# Side-chain changes in a minibinder against an Arthrobacter DUF4262 domain-containing protein

Target, the DUF4262 domain-containing protein: MCDICNGMSVRQLKEKIRMNIARHGWHATLVENGPDTPAFGYTIGLTEQRQAEILVTGRSAGEMYRMLAELAHMILAHGDRLLATVSVKVGGRRVYLAPVEEPHDVLLYAAKLYGHRLRAVQAVWADDSGHLPWQQEIPDVLTQPLYGTPPGLTPLQE

Starting binder: MSRLILILQPIGPGRYEIEVITKDGIREIEVSEEDFRKVISLFSLISNPKTSNNPEARERLRELLNKLERRNQ

Predicted starting complex, target first:
């Protein structure tokens, strides 16, 4: 929408998002694939609870929505915190929370709302053997690209 | 940049709101869980990289959203 690109349309969008969050705590945003990226989805609203927003890609829209909804429910209904570099179980599958390095370049509507407060983690599915995409024998990095640096490429420092 | 963007909001038990972001504003459509899943399935077909340029799925989604919008209002 060219009208979305002007200040009045951005104001209308932000107002709607704020109302959604005030009424329901969060919502999901799904984005169609681009020429070089698969479709992806992300949450808006978790920042209000001092929690990183959640990004997901590499699955059908239904699976992505379900993942976002289950993770948001853990935070909003159960008070859980989802930390970067931690794994959680969702539907019996290991999900690794990878840091998103440039969230403002990806979670555009969340960035408009939260500015410098915005942080994000990517929910990365492990395969049936529990291996993350960079640990698999035939890496699946084109289907489930990372929005950050895979673990093991950066020296551990403590 | 004509990528389809949907805002998906649970609004109650078995009830959802789908907000379609367009150049002319935001279309707000309240749907049952069944219709929510139909919209999401069509979005998945449109977003499949192996079927890029899937005008039939896009038209089916447009028709479904228009039908659902008419039922709301």
């Amino acid at each position: 929408m060219c009208d979305i690109c002007n200040g009045m349309s951005v104001r209308q969008l932000k107002e709607k998002i704020r109302m959604n969050i005030a009424r329901h705590g969060w919502h999901a945003t799904l984005v169609e694939n681009g020429p070089d990226t698969p479709a992806f989805g992300y949450t808006i609203g978790l920042t209000e609870q001092r929690q990183a927003e959640i990004l997901v890609t590499g699955r059908s829209a239904g699976e992505m929505y379900r993942m976002l909804a289950e993770l948001a429910h853990m935070i909003l209904a159960h008070g859980d915190r989802l930390l970067a570099t931690v794994s959680v179980k969702v539907g019996g599958r290991r999900v690794y929370l990878a840091p998103v390095e440039e969230p403002h370049d990806v979670l555009l509507y969340a960035a408009k709302l939260y500015g410098h407060r915005l942080r994000a983690v990517q929910a990365v599915w492990a395969d049936d053997s529990g291996h993350l995409p960079w640990q698999q024998e035939i890496p699946d990095v084109l289907t489930q690209p990372l929005y950050g640096t895979p673990p093991g490429l950066t020296p551990l420092q403590e | 940049m004509s990528r389809l963007i949907l805002i998906l909001q649970p609004i109650g038990p078995g009830r959802y709101e789908i907000e379609v972001i367009t150049k002319d504003g935001i279309r707000e459509i309240e749907v049952s869980e069944e219709d929510f899943r139909k919209v999401i399935s069509l979005f998945s077909l449109i977003s499949n990289p192996k079927t890029s340029n899937n005008p039939e799925a896009r038209e089916r989604l447009r028709e479904l959203l228009n039908k659902l919008e008419r039922r709301n209002q």

All structures and binding outcomes described here are computed, not measured.

## I5->W, I46->N, R58->L

The starting binder is the first template, the best design so far against which a mutant is compared. Its I5 packs against target V31 and Y109, while I46 contacts target E32 and R58 forms a salt bridge with it. The mutant is expected to be a much weaker binder and has no reliable pose. Crowding by tryptophan and loss of the salt bridge are both plausible causes.

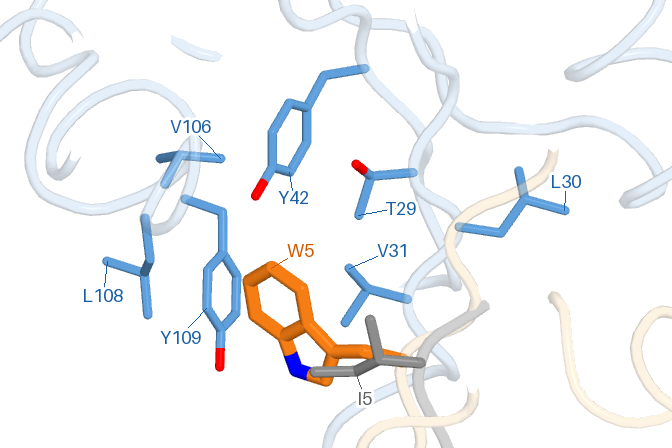
I5->W near target V31 and Y109, with the old side chain gray, the new one orange and target residues blue. The close-ups each come from a single predicted structure, whose polar contacts are dashed; the text counts only contacts that most of the models share.

## L6->V, Q9->E, K23->L

In the first strand, L6 pairs its backbone with target L30, and Q9 lies against target N20, H24 and H27. Loop residue K23 has no consistent contact. These changes are expected to reduce affinity sharply. The model cannot place the mutant with confidence; a negative charge at position 9 may be poorly accommodated.

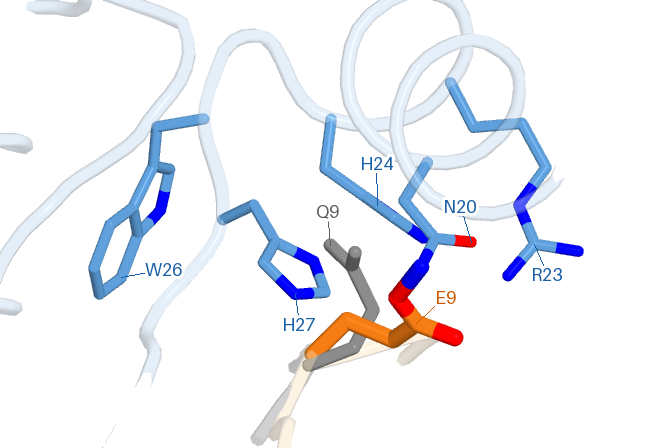
Q9->E with target N20, H24 and H27.

## L4->P, L8->Y, E19->M

L4 and L8 form backbone hydrogen bonds with target E32 and A28, respectively, and L8 also contacts target L30 and Y65. E19 makes a salt bridge to target K16 and a hydrogen bond to target N20. By the model, this mutant is far less likely to bind. Its pose is uncertain, but proline lacks an amide hydrogen and could disrupt strand pairing, while tyrosine may be too large for position 8.

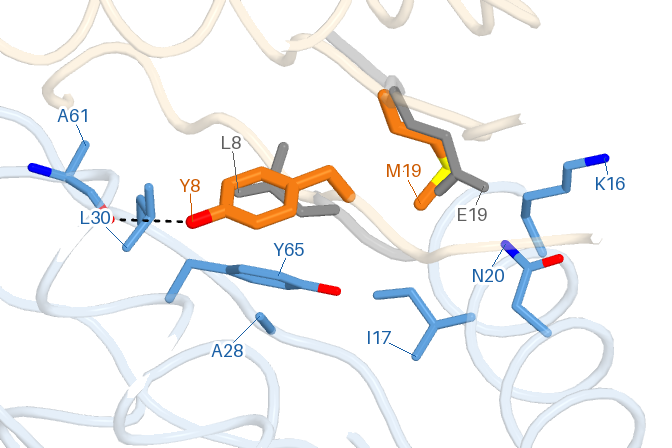
L8->Y and E19->M with target K16, N20, L30 and Y65.

## K23->L, E28->N, F43->K

K23 has no stable partner, E28 forms a salt bridge with target K16, and F43, in the first helix, covers target L30, V31, E32 and A61. A much weaker binder is expected. No dependable pose emerges, possibly because lysine puts a charge on a largely nonpolar patch.

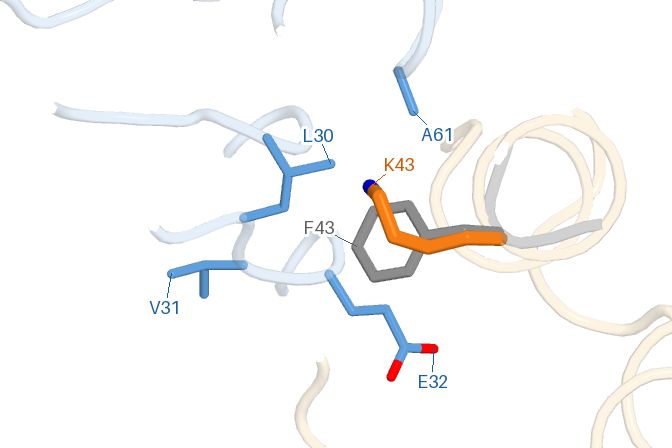
F43->K, laid onto the template's pose, with target L30, V31, E32 and A61.

## R3->L, E19->A, E28->K

R3 hydrogen-bonds to the backbone of target E32 and contacts target G34, while E19 and E28 both pair with target K16. The changes are expected to reduce affinity greatly. The pose shifts: L3 only packs against target E32, A19 grazes target L13, and K28 contacts target M8. Losing both salt bridges and the hydrogen bonds probably outweighs the new contacts.

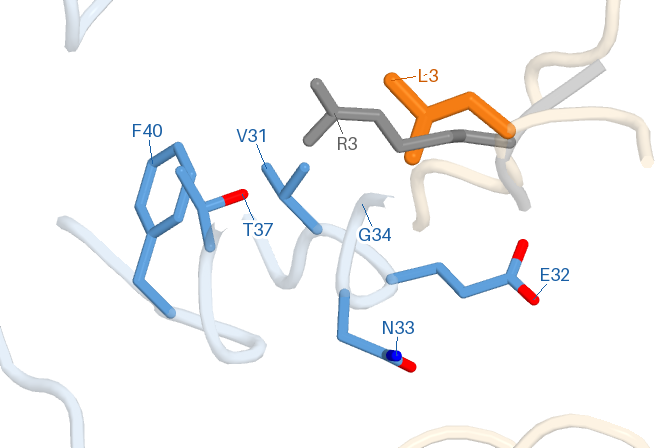
R3->L with target E32, G34 and T37.

## I7->F, E17->D, S44->N

I7, in the first strand, contacts target H27. E17 brushes target K16 and N20, and S44 hydrogen-bonds to the backbone of target A61. This mutant is expected to be a stronger binder and becomes the template.

F7 reaches target L13, I17, T29 and Y109 as well as H27, suggesting that the ring fills a mostly hydrophobic pocket that isoleucine left open. N44 keeps the hydrogen bond and adds packing against target S60 and A61, while D17 has no lasting contact. The individual contributions cannot be separated.

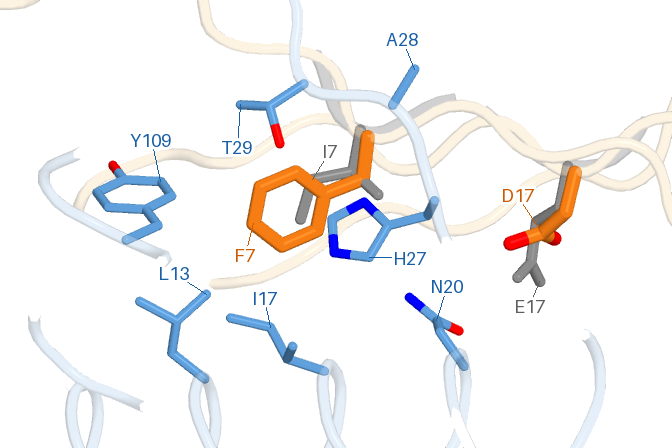
I7->F and E17->D with target L13, I17, N20, H27, T29 and Y109.

## L4->P, L6->A, N44->E

L4 and L6 pair with the target backbone at E32 and L30, and N44 sits against target S60 and A61. The mutant is much less likely to bind, by the model, and has no convincing pose. Proline may again disturb the pairing, and glutamate cannot normally donate a side-chain hydrogen bond as serine and asparagine can.

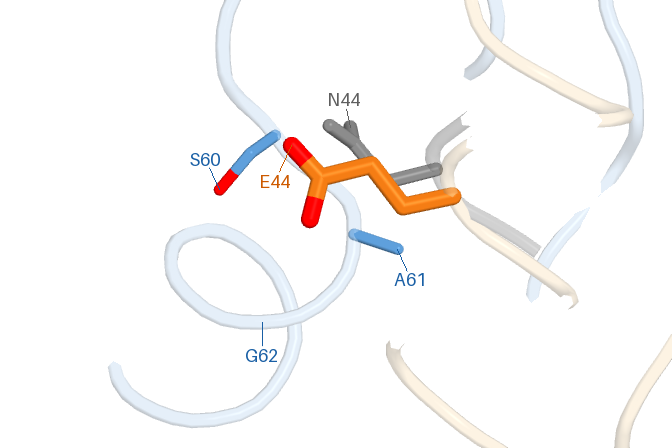
N44->E with target S60, A61 and G62.

## L4->I, L6->F, F43->D

The same strand residues change along with F43, which covers target L30, V31, E32 and A61. A large reduction in affinity is expected. I4 and F6 preserve the backbone pairing, but D43 makes no sustained contact. Lost hydrophobic packing and repulsion from target E32 are likely contributors.

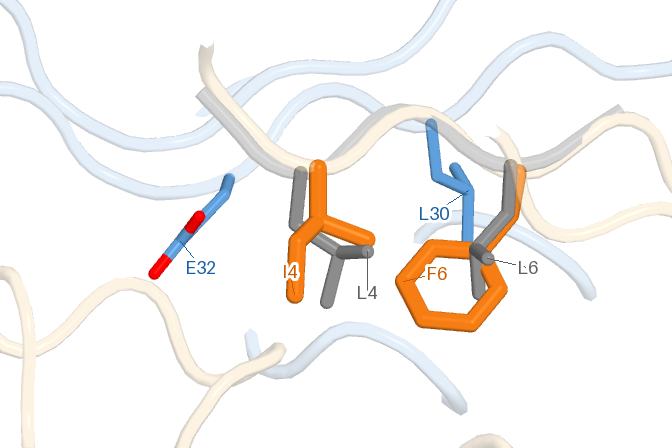
L4->I and L6->F with target L30 and E32.

## R3->V, F36->M, I40->T

In this template, R3 hydrogen-bonds to target E32 and T37. Helix residues F36 and I40 rest on target Y65 and A61, respectively. The mutant is expected to be a far weaker binder. V3 and T40 barely reach target E32 and A61, and M36 loses contact, suggesting that both the loop and the helix are less well anchored.

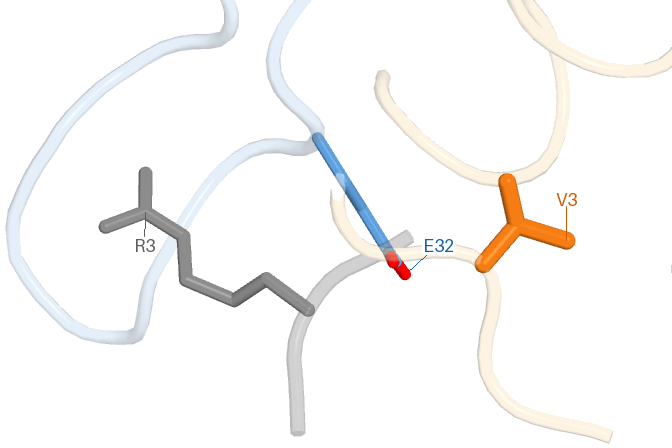
R3->V with target E32, the old binder laid onto the new pose.

## F7->Y, R37->A, I40->Y

F7 occupies the pocket around target L13, I17 and Y109, I40 contacts target A61, and R37 has no regular partner. By the model, binding is much less likely. The pose is unresolved, but a buried hydroxyl at position 7 or excess bulk at 40 could be responsible.

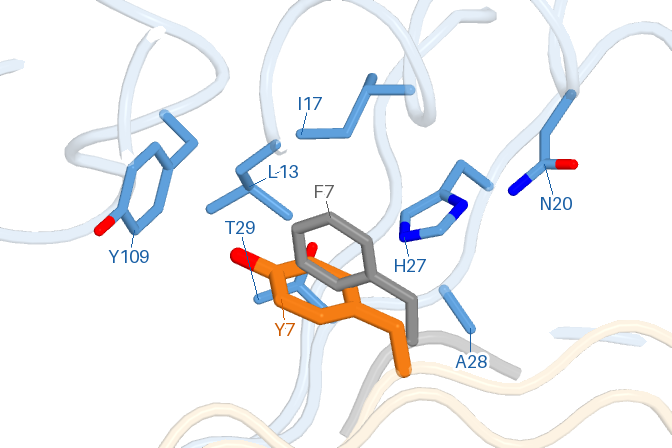
F7->Y with target L13, I17, H27, T29 and Y109.

## L6->I, Y16->F, R37->F

L6 pairs with target L30, Y16 in the second strand contacts target Y65, and R37 makes no steady contact. Affinity is expected to stay about the same, and the template is retained. I6 adds packing against target L30 and F37 reaches target Y65 and R66, while F16 only skims Y65. These gains and losses may cancel.

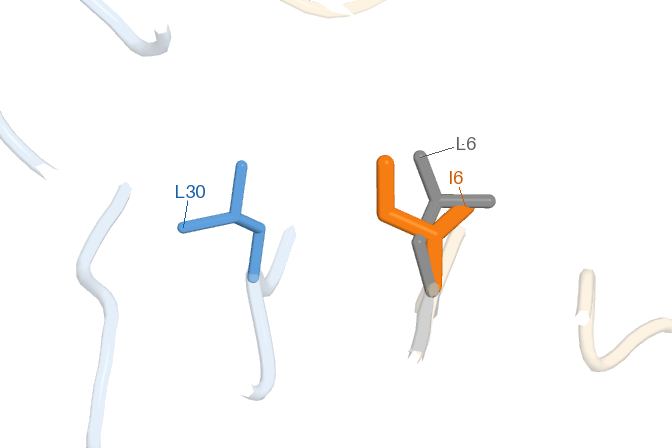
L6->I with target L30.

## E19->D, E28->W, I46->N

E19 and E28 form salt bridges with target K16, E19 also hydrogen-bonds to target N20, and I46 contacts target E32. A weaker binder is expected. D19 keeps its salt bridge but loses the hydrogen bond, and W28 makes only glancing contacts. New links from binder N46 to target N33 and from binder D17 to target K16 apparently fail to compensate.

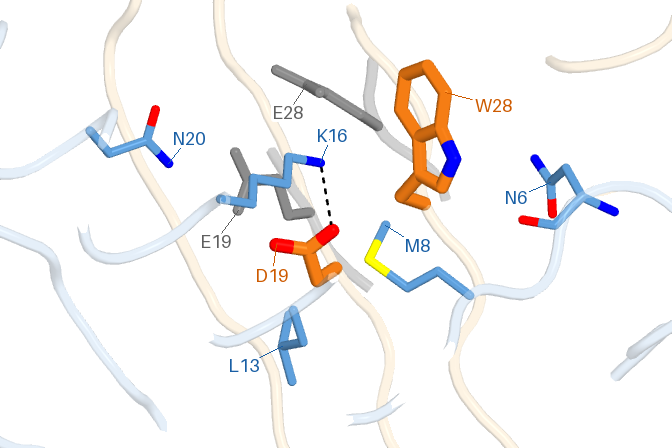
E19->D and E28->W with target N6, M8, K16 and N20.

## D17->E, F36->R, R37->I

F36 packs against target Y65, whereas D17 and R37 lack stable contacts. These changes are expected to reduce affinity substantially. E17 just reaches target N20, R36 scarcely touches target Y65, and I37 finds no partner. As with methionine at 36, the loss of aromatic packing may matter.

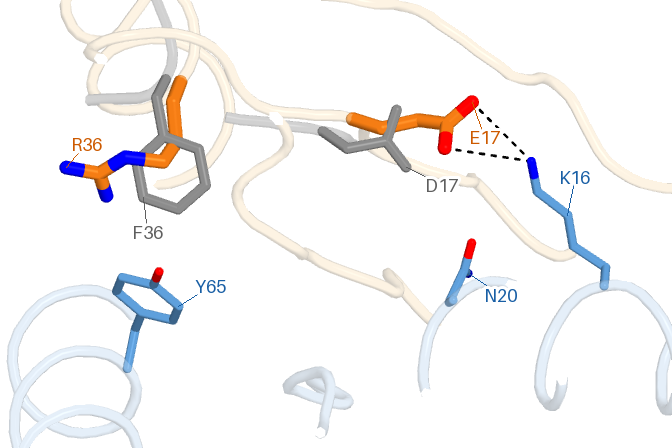
F36->R and D17->E with target K16, N20 and Y65.

## R3->H, I21->Y, F43->K

R3 hydrogen-bonds to target E32 and T37, I21 lightly touches target Y109, and F43 covers the patch around target L30. The model makes this mutant far less likely to bind and gives no trustworthy pose. This is consistent with the other charged replacements of F43, although none is tested alone.

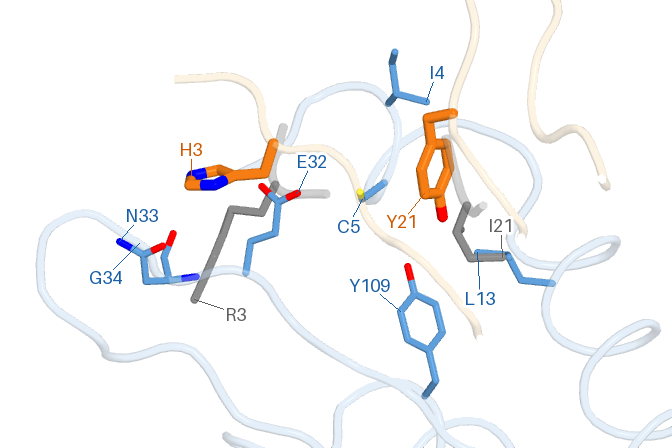
R3->H and I21->Y with target E32, G34 and Y109.

## L8->I, K23->L, I26->M

L8 pairs with target A28 and contacts target L30 and Y65. K23 has no fixed partner, and I26, in the third strand, touches target K16. The mutant is expected to be a comparable binder and is not carried forward. I8 preserves leucine's contacts, M26 moves to target M8, and L23 grazes target N6. The result suggests that K23->L is not the main cause of the earlier losses.

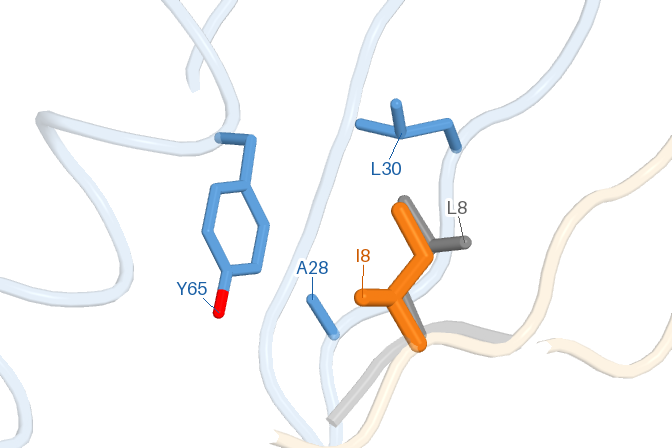
L8->I with target A28, L30 and Y65.

## Q9->T, E19->I, P55->A

Q9 lies against target N20, H24 and H27 and hydrogen-bonds to the backbone of target W26. E19 engages target K16 and N20, while P55, in the second helix, has no persistent contact. The changes are expected to enhance affinity and are kept.

T9 retains the packing and hydrogen-bonds to target N20, as binder D17 now does. I19 packs against target L13 and K16, binder I26 gains a backbone hydrogen bond with target M8, and A55 stays clear of the target. Threonine and isoleucine both favor strands, which may help. The E19 salt bridge is evidently dispensable here, with binder E28 still paired to target K16.

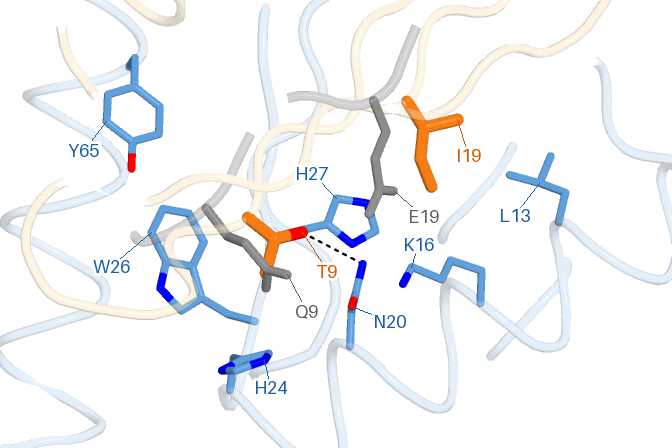
Q9->T and E19->I with target L13, K16, N20, H24 and H27.

## Final design and interface preferences

The best design combines I7->F, Q9->T, E17->D, E19->I, S44->N and P55->A. It has a confidently modelled interface and is expected to be a much stronger binder than the start.

Final binder: MSRLILFLTPIGPGRYDIIVITKDGIREIEVSEEDFRKVISLFNLISNPKTSNNAEARERLRELLNKLERRNQ

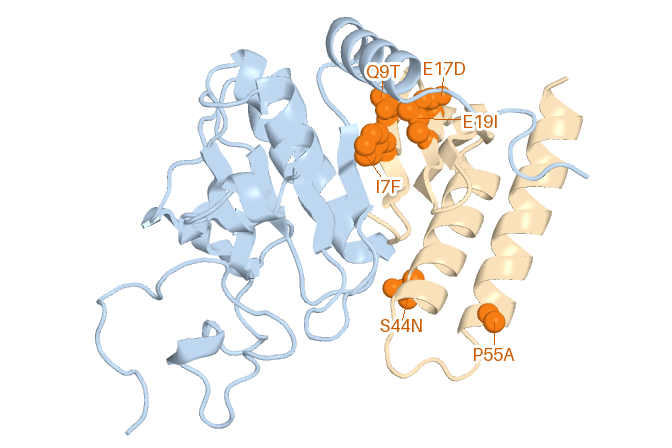
The final complex, with the target pale blue, the binder pale orange and side chains that differ from the start as orange spheres.

Because changes occur in groups, preferences at single positions are inferences. The predictions favor backbone pairing of binder positions 4, 6 and 8 with target E32, L30 and A28, with leucine or isoleucine tolerated at 6 and 8. They favor phenylalanine at 7 in the pocket lined by target L13, I17 and Y109, a neutral polar residue at 9 near target N20, and isoleucine at 19 against target L13 and K16.

On the first helix, they favor F36 and I40 against target Y65 and A61, F43 over target L30 and V31, and a hydrogen-bond donor at 44. Binder E28 and R58 supply complementary charges for target K16 and E32, and R3 appears worth keeping. The predictions argue against proline at 4, bulkier aromatics at 5, 7, 8 or 40, acids at 9 or 44, and charged residues at 36 or 43.